# Designing a minibinder against an anti-sigma factor antagonist

The target is an anti-sigma factor antagonist from Halanaerobiales.

Target sequence: MINEPLKISLEANKAVIKFEGEVNFENSNQLKEKVKAELITNEEVDVLIIDLAQVSYLDSSGVGLLLSLFKFMQKRDGSLKVVNPNAKLKRVFDVTKMREIIPVFTDLDKALAES

Starting binder sequence: MKFTLEDIAELFVKQFVQSDEDDEEKKEKFEELLKYAEEQVKKNGNEEDREALEALYNMFKAFFN

The predicted pose of the binder on its target:
Amino acid sequence: MINEPLKISLEANKAVIKFEGEVNFENSNQLKEKVKAELITNEEVDVLIIDLAQVSYLDSSGVGLLLSLFKFMQKRDGSLKVVNPNAKLKRVFDVTKMREIIPVFTDLDKALAES
Amino acid sequence: MKFTLEDIAELFVKQFVQSDEDDEEKKEKFEELLKYAEEQVKKNGNEEDREALEALYNMFKAFFN
């Protein structure tokens, strides 16, 4: 759940952060701040991967969160990737045009291999 | 409405999110565009238009918050 500590895996210049449950208006800001706090303390990270495999719901507030993280990474010359959305989340990404700028993968290994 | 809410979403993503420049003036103009769109949806919009507008507002707020 969002009230739990962030699940983060760090390898060299890459961070994988796993979101769980729902990402909505009530929790998107807290989640954003938790992610940014991890990135601030881990300056070597220039590839951020958000893993949505355990996310059952994500709405436009969640897209706004992801776009904010994209811009944060852009400002430090890094990148943001998203992996493992379910079909419902993919539809939200299409409607909001998020996929125009944030790469979405169905396989974590592919996201880790790509730049 | 003369432009779609999809057009507004695309504009937001491509103009605001990808730009590195200071966006305060752009943010204000985008807020004006959202208020205009809200007025048009209230006058001429259906339930689908209202839901799309709410989603757009929520995305905008979450991005800038």

Every structure and binding outcome here is a computed prediction, not a laboratory measurement.

## Round 1: F12I

Binder Phe12, in helix 1, only grazes target Leu67. With F12I, binding is expected to fall sharply relative to the starting sequence.

The variant cannot be placed reliably on the target. Since the ring makes so little contact, it may instead support the binder's own fold. The starting design remains the parent sequence.

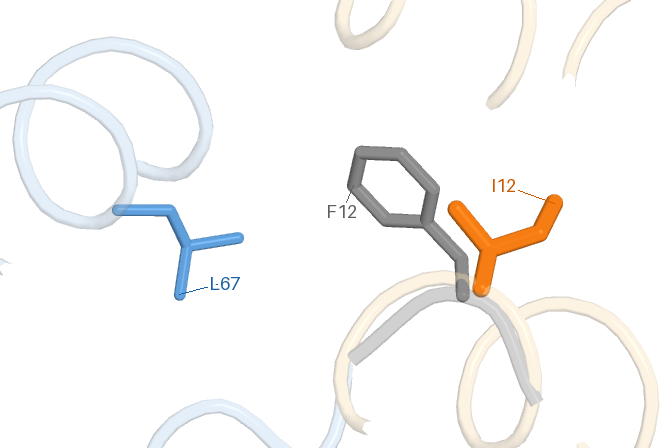
F12I beside target Leu67, with the old side chain in gray, the new one in orange and the target in blue. Throughout, dashed lines are the polar contacts of just the one model drawn; only those that persist from model to model count as bonds in the text.

## Round 2: E10P

Binder Glu10, also in helix 1, brushes target Lys97. The mutation E10P is predicted to weaken binding greatly.

No trustworthy bound arrangement emerges. Proline lacks the amide hydrogen used in helical hydrogen bonds, so it probably distorts helix 1. Glu10 stays.

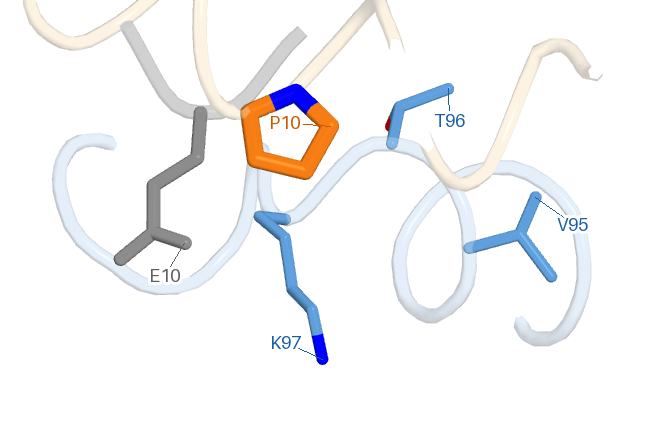
E10P with target Val95, Thr96 and Lys97.

## Round 3: V17R

Binder Val17, in helix 1, rests against target Leu67, Phe70 and Ile101. I'd call V17R a heavy loser for predicted binding.

The variant's position is too uncertain for reading contacts. Those target residues form a hydrophobic patch, where burying a long, charged side chain is likely to be costly. Val17 stays.

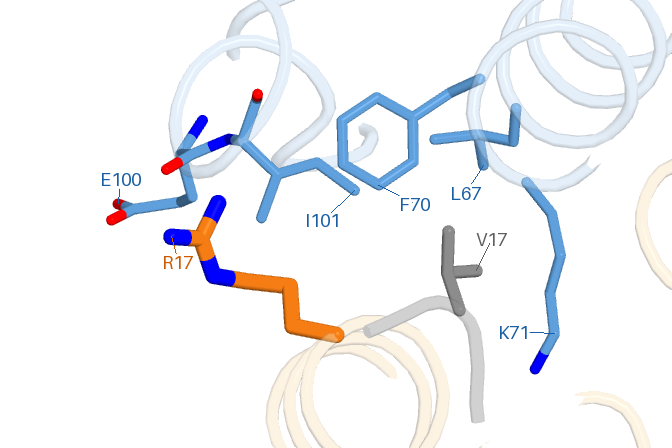
V17R laid onto the earlier design's pose, with target Leu67, Phe70, Lys71, Glu100 and Ile101.

## Round 4: A9R

Binder Ala9, in helix 1, just reaches target Val95, Thr96 and Lys97. In the A9R variant, the binder's modelled hold on the target is much stronger.

Arg9 lies against target Lys97 despite their shared positive charge, perhaps helped by the hydrocarbon stems of both side chains. Elsewhere, binder Asp22 gains salt bridges to target Lys71 and Lys75, while binder Val13, Lys14 and Gln18 lose some packing. The benefit may therefore involve a wider resettling of the interface. A9R enters the parent sequence.

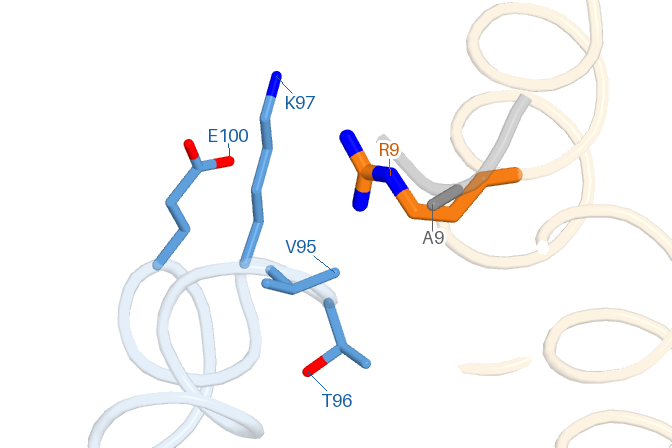
A9R with target Val95, Thr96, Lys97 and Glu100.

## Round 5: A37H and N46D

Binder Ala37, in helix 2, and Asn46, in a loop, have no persistent contact with the target. With A37H and N46D together, binding is expected to decrease relative to the parent sequence.

Neither new residue engages the target, so the contacts offer no explanation. Both mutations are dropped.

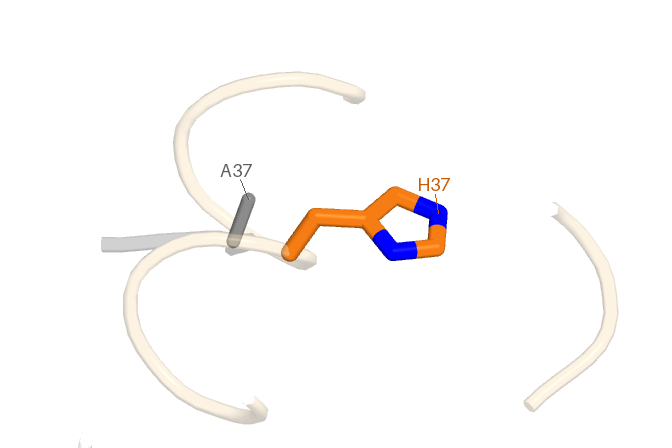
A37H, with no target residue near enough to draw.

## Round 6: A62G

Binder Ala62, in helix 3, sits against target Ser61 and Gly64, and its backbone hydrogen-bonds to target Lys32. The calculations predict that A62G strengthens binding.

Gly62 keeps the hydrogen bond and gives up the packing. Binder Asn58 now meets target Ser60 and binder Asn65 meets target Phe25, although binder Met59 and Phe63 lose some contact. Removing the methyl group may let helix 3 settle more comfortably against the target. A62G is carried forward.

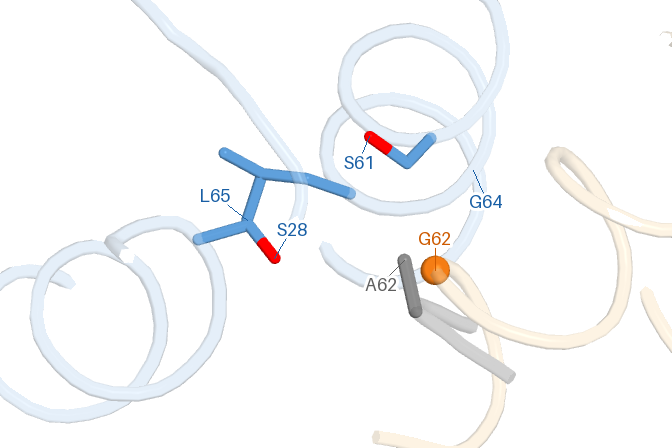
A62G with target Ser28, Ser61, Gly64 and Leu65.

## Round 7: V13T and F16Y

In binder helix 1, Val13 touches target Ile101, and the Phe16 backbone hydrogen-bonds to target Lys71. I'd call V13T with F16Y a loser by a wide margin in predicted binding.

Both contacts survive, while helix 3 gains contacts and binder Asn65 leaves target Phe25. Each mutation introduces a hydroxyl group, possibly into nonpolar surroundings, but this round cannot separate their effects. Neither is kept.

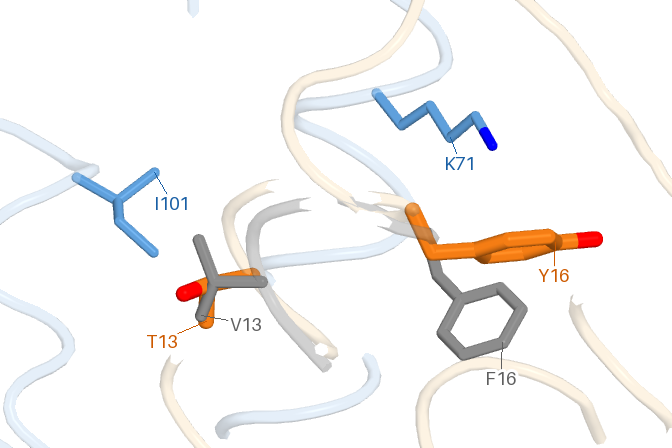
V13T and F16Y with target Lys71 and Ile101.

## Round 8: F16L

Here binder Phe16, with its backbone bond to target Lys71, changes alone. In the F16L variant, the predicted hold on the target is far weaker.

Leu16 keeps that bond, but binder Asn65 loses contact with target Phe25 and Lys32. The phenyl ring may brace the binder's helices in a way the smaller leucine cannot. Phe16 stays.

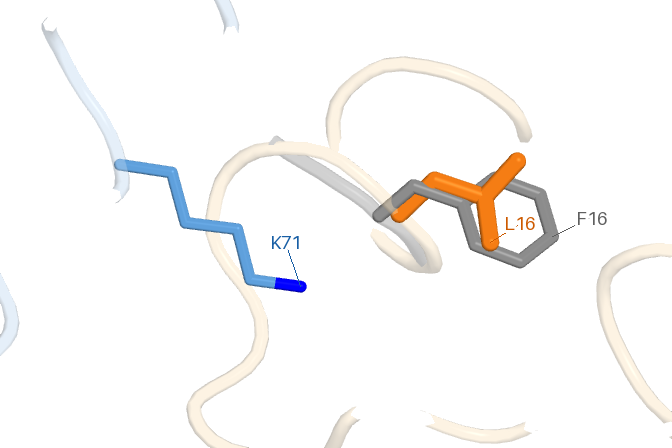
F16L with target Lys71.

## Round 9: N58G

Binder Asn58, in helix 3, leans on target Ser60. With N58G, binding is expected to increase relative to the parent sequence.

Gly58 only skims target Ser60 and Ser61. Its neighbor Met59, however, gains packing and a backbone-to-backbone hydrogen bond with target Ser60, while leaving target Leu67. Glycine usually destabilizes a helix, but here a closer approach plausibly outweighs that cost. N58G joins the parent sequence.

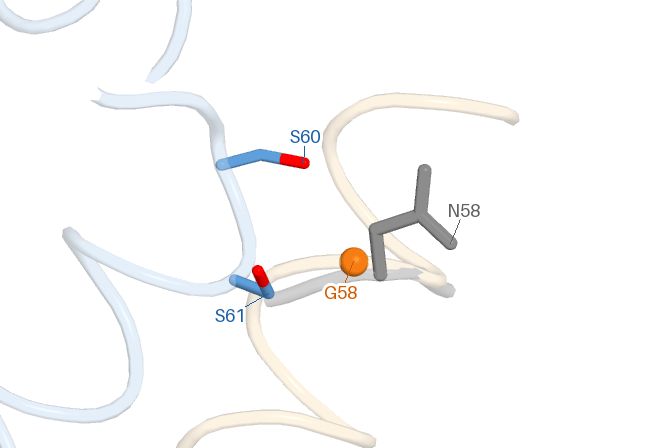
N58G with target Ser60 and Ser61.

## Round 10: M59I

Binder Met59, in helix 3, fits against target Ser60, Val63 and Thr96 and shares that backbone bond with Ser60. M59I is predicted to leave binding about the same.

Ile59 covers the same residues without the backbone bond, and binder Asn65 loses hydrogen bonds to target Phe25 and Ser28. Either hydrophobic side chain seems adequate, and a lost hydrogen bond need not mean a poorer design. Met59 is retained.

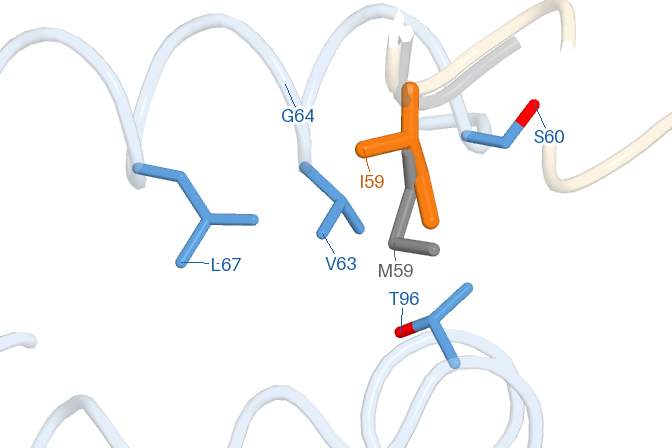
M59I with target Ser60, Val63, Gly64, Leu67 and Thr96.

## Round 11: F64G

Binder Phe64, at the end of helix 3, makes only glancing contact with target Lys32. I'd call F64G a loser for predicted binding.

Gly64 is just as peripheral, but neighboring Asn65 loses its contacts with target Phe25 and Ser28. Replacing a large ring with flexible glycine may fray the helix end. Phe64 stays.

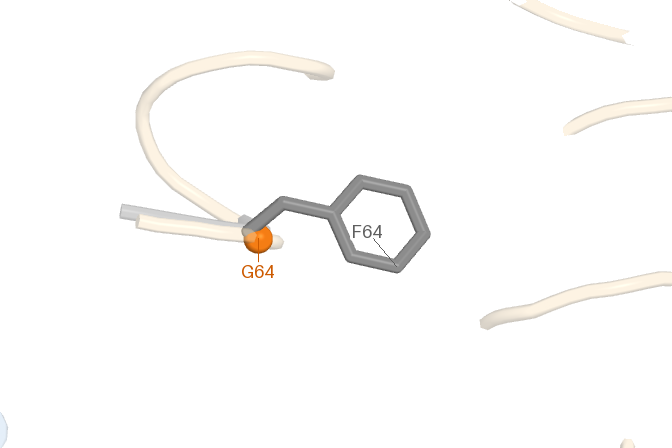
F64G, with no target residue close enough to show.

## Round 12: D20N

Binder Asp20, in a loop, lies just within reach of target Lys75. In the D20N variant, the modelled hold on the target is essentially unchanged.

Asn20 makes the same faint contact, suggesting that the negative charge here contributes little. The parent sequence keeps Asp20.

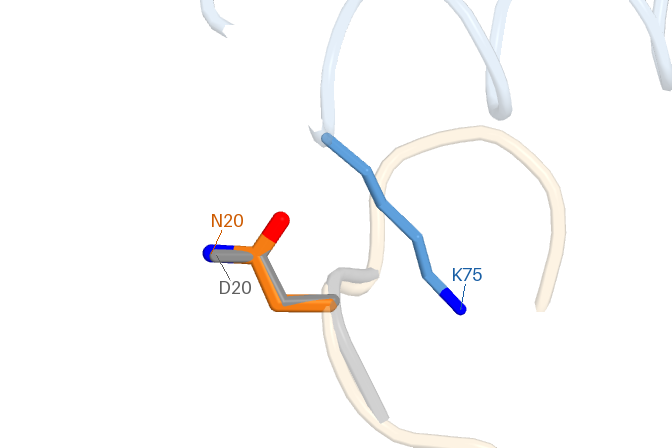
D20N with target Lys75.

## Round 13: S19W

Binder Ser19, in the same loop, hydrogen-bonds through its backbone to target Lys71. With S19W, binding is expected to drop steeply relative to the parent sequence.

Trp19 keeps the bond and adds no packing. Binder Asn65 loses hydrogen bonds, but the same losses are tolerated in round 10, so the contacts do not explain the result. The loop may simply accommodate a bulky ring poorly. Ser19 stays.

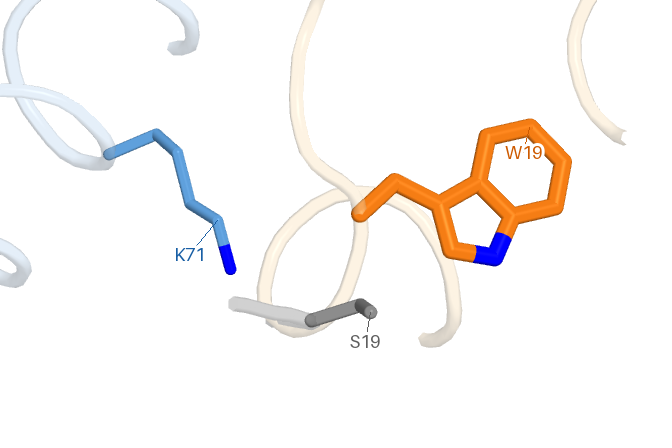
S19W with target Lys71.

## Round 14: R9M

In the current parent sequence, binder Arg9 lies against target Lys97 and also forms a salt bridge with target Glu100. R9M is computed to weaken binding greatly.

Met9 only brushes target Val95, Thr96 and Lys97, and binder Met59 and Asn65 lose contacts too. Methionine avoids the repulsion from Lys97 but cannot form a salt bridge. As arginine outperforms both alanine and methionine, its reach and charged tip probably matter. Arg9 stays.

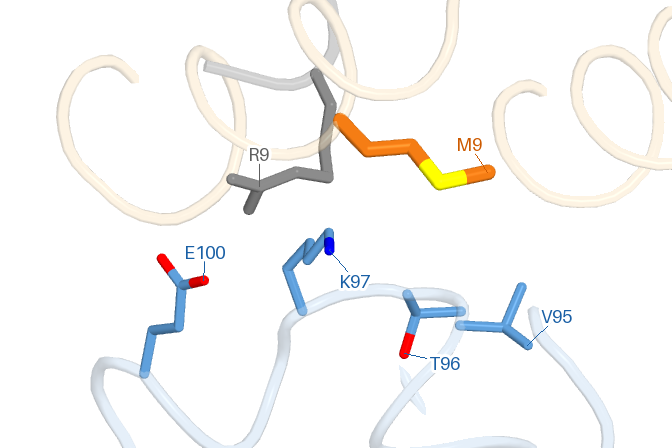
R9M with target Val95, Thr96, Lys97 and Glu100.

## Round 15: Q18H and G62A

Binder Gln18, in the loop after helix 1, now has no lasting target contact, while the binder's Gly62 backbone bonds to target Lys32. I'd call Q18H with G62A a major loser for predicted binding.

His18 reaches target Ile101, and Ala62 again meets target Ser61 and Gly64. Binder Met59 regains target Leu67 but loses Thr96 and the backbone bond to Ser60, and binder Lys61 leaves target Phe25. Round 6 suggests that the restored methyl group contributes, though histidine's share is unknown. Both mutations are discarded.

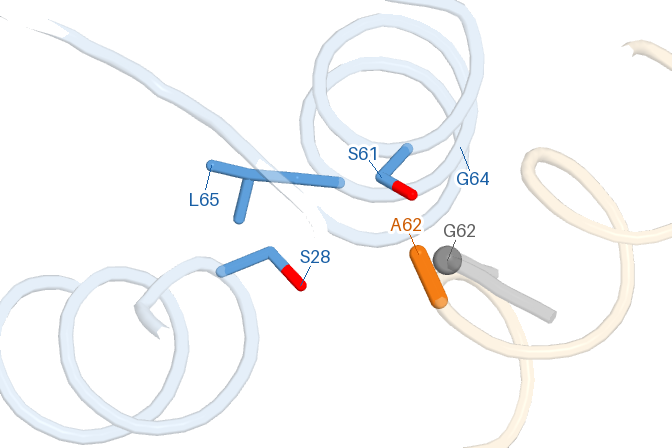
G62A with target Ser28, Ser61, Gly64 and Leu65.

## Round 16: G62S

Binder Gly62, bonded through its backbone to target Lys32, now changes alone. G62S is predicted to weaken binding.

Ser62 keeps that bond, adds hydrogen bonds to target Ser28 and the backbones of Ser61 and Leu65, and presses on target Ser61 and Gly64. Yet binder Met59, Lys61 and Phe63 all give up existing contacts, although Phe63 gains target Lys71. As with alanine, the side chain probably nudges helix 3 out of place, at a cost the new bonds do not repay. Gly62 stays.

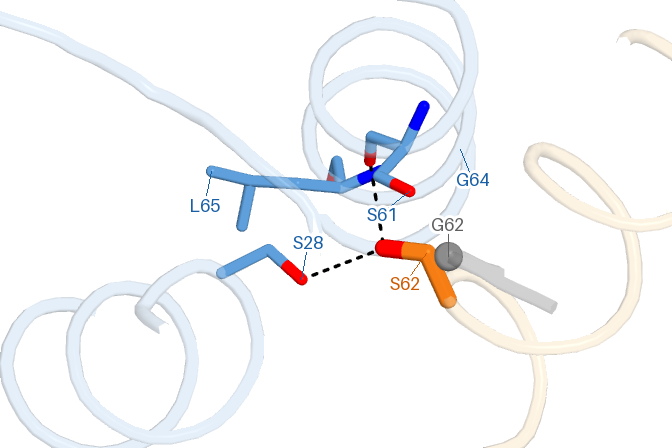
G62S with target Ser28, Ser61, Gly64 and Leu65.

## Round 17: F16Y

Binder Phe16, whose backbone bonds to target Lys71, becomes tyrosine with Val13 left in place. In the F16Y variant, the computed hold on the target is much weaker.

The bond persists, and binder Asn65 loses only its hydrogen bond to the target's Phe25 backbone, which hardly explains so large an effect. Together with F16L, this suggests a structural need for a fully nonpolar ring. F16Y could also account for round 7, leaving the effect of V13T unresolved. Phe16 is retained.

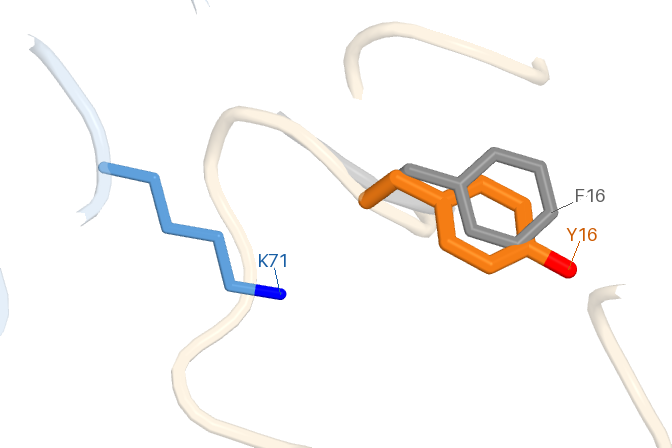
F16Y with target Lys71.

## Round 18: V13Y and Q18L

Binder Val13 touches target Ile101, while binder Gln18 has no consistent partner on the target. With V13Y and Q18L together, binding is expected to increase relative to the parent sequence.

Tyr13 spans target Leu67 and Ile101 and hydrogen-bonds to the backbones of target Thr96 and Met98. Leu18 nestles against target Phe70 and Ile101. Binder Glu6 loses its packing and salt bridge with target Lys97, but the close approach of like charges between binder Arg9 and that lysine also disappears. Fuller coverage of the hydrophobic patch likely helps, though neither mutation can be credited alone. Both are kept.

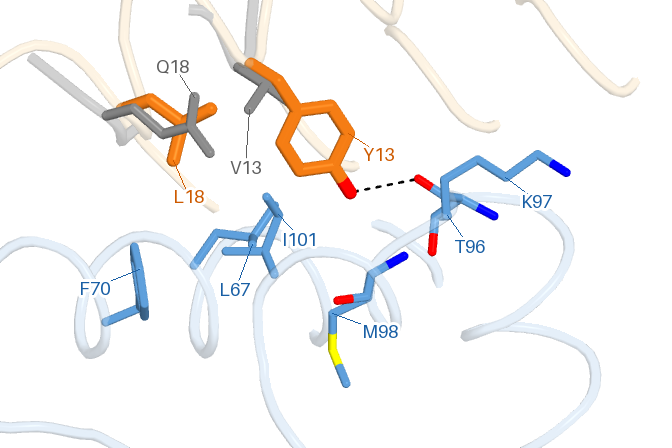
V13Y and Q18L with target Leu67, Phe70, Thr96, Lys97, Met98 and Ile101.

## What this target wants from a binder

The best design carries A9R, V13Y, Q18L, N58G and A62G. It is predicted to bind far better than the start, with a confidently modelled interface.

Final binder sequence: MKFTLEDIRELFYKQFVLSDEDDEEKKEKFEELLKYAEEQVKKNGNEEDREALEALYGMFKGFFN

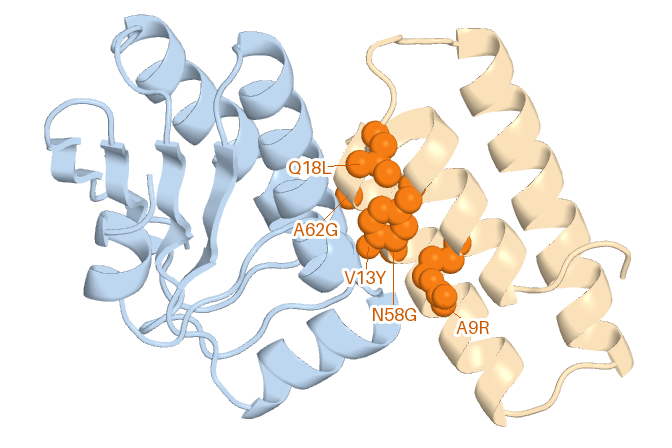
The whole final complex, with the target in pale blue, the binder in pale orange and side chains that differ from the start as orange spheres.

The predictions favor covering target Leu67, Phe70 and Ile101 with hydrophobic or aromatic side chains: binder Val17, plus Tyr13 and Leu18 as a pair. They also favor arginine at binder position 9, beside target Lys97 and Glu100. Target Lys71 is met by backbone hydrogen bonds and by the binder's acidic Asp22, which also pairs with target Lys75.

Along binder helix 3, they favor glycine at 58 and 62, facing target Ser60, Ser61 and Gly64, and a hydrophobic methionine or isoleucine at 59. Binder Lys61, Phe63 and Asn65 complete this face, although no round tests alternatives to them.

The predictions argue against proline at binder position 10, arginine at 17, a bulky ring at 19 and even small side chains at 62. They also favor keeping binder Phe12, Phe16 and Phe64, whose rings have little contact with the target but may hold the binder in shape.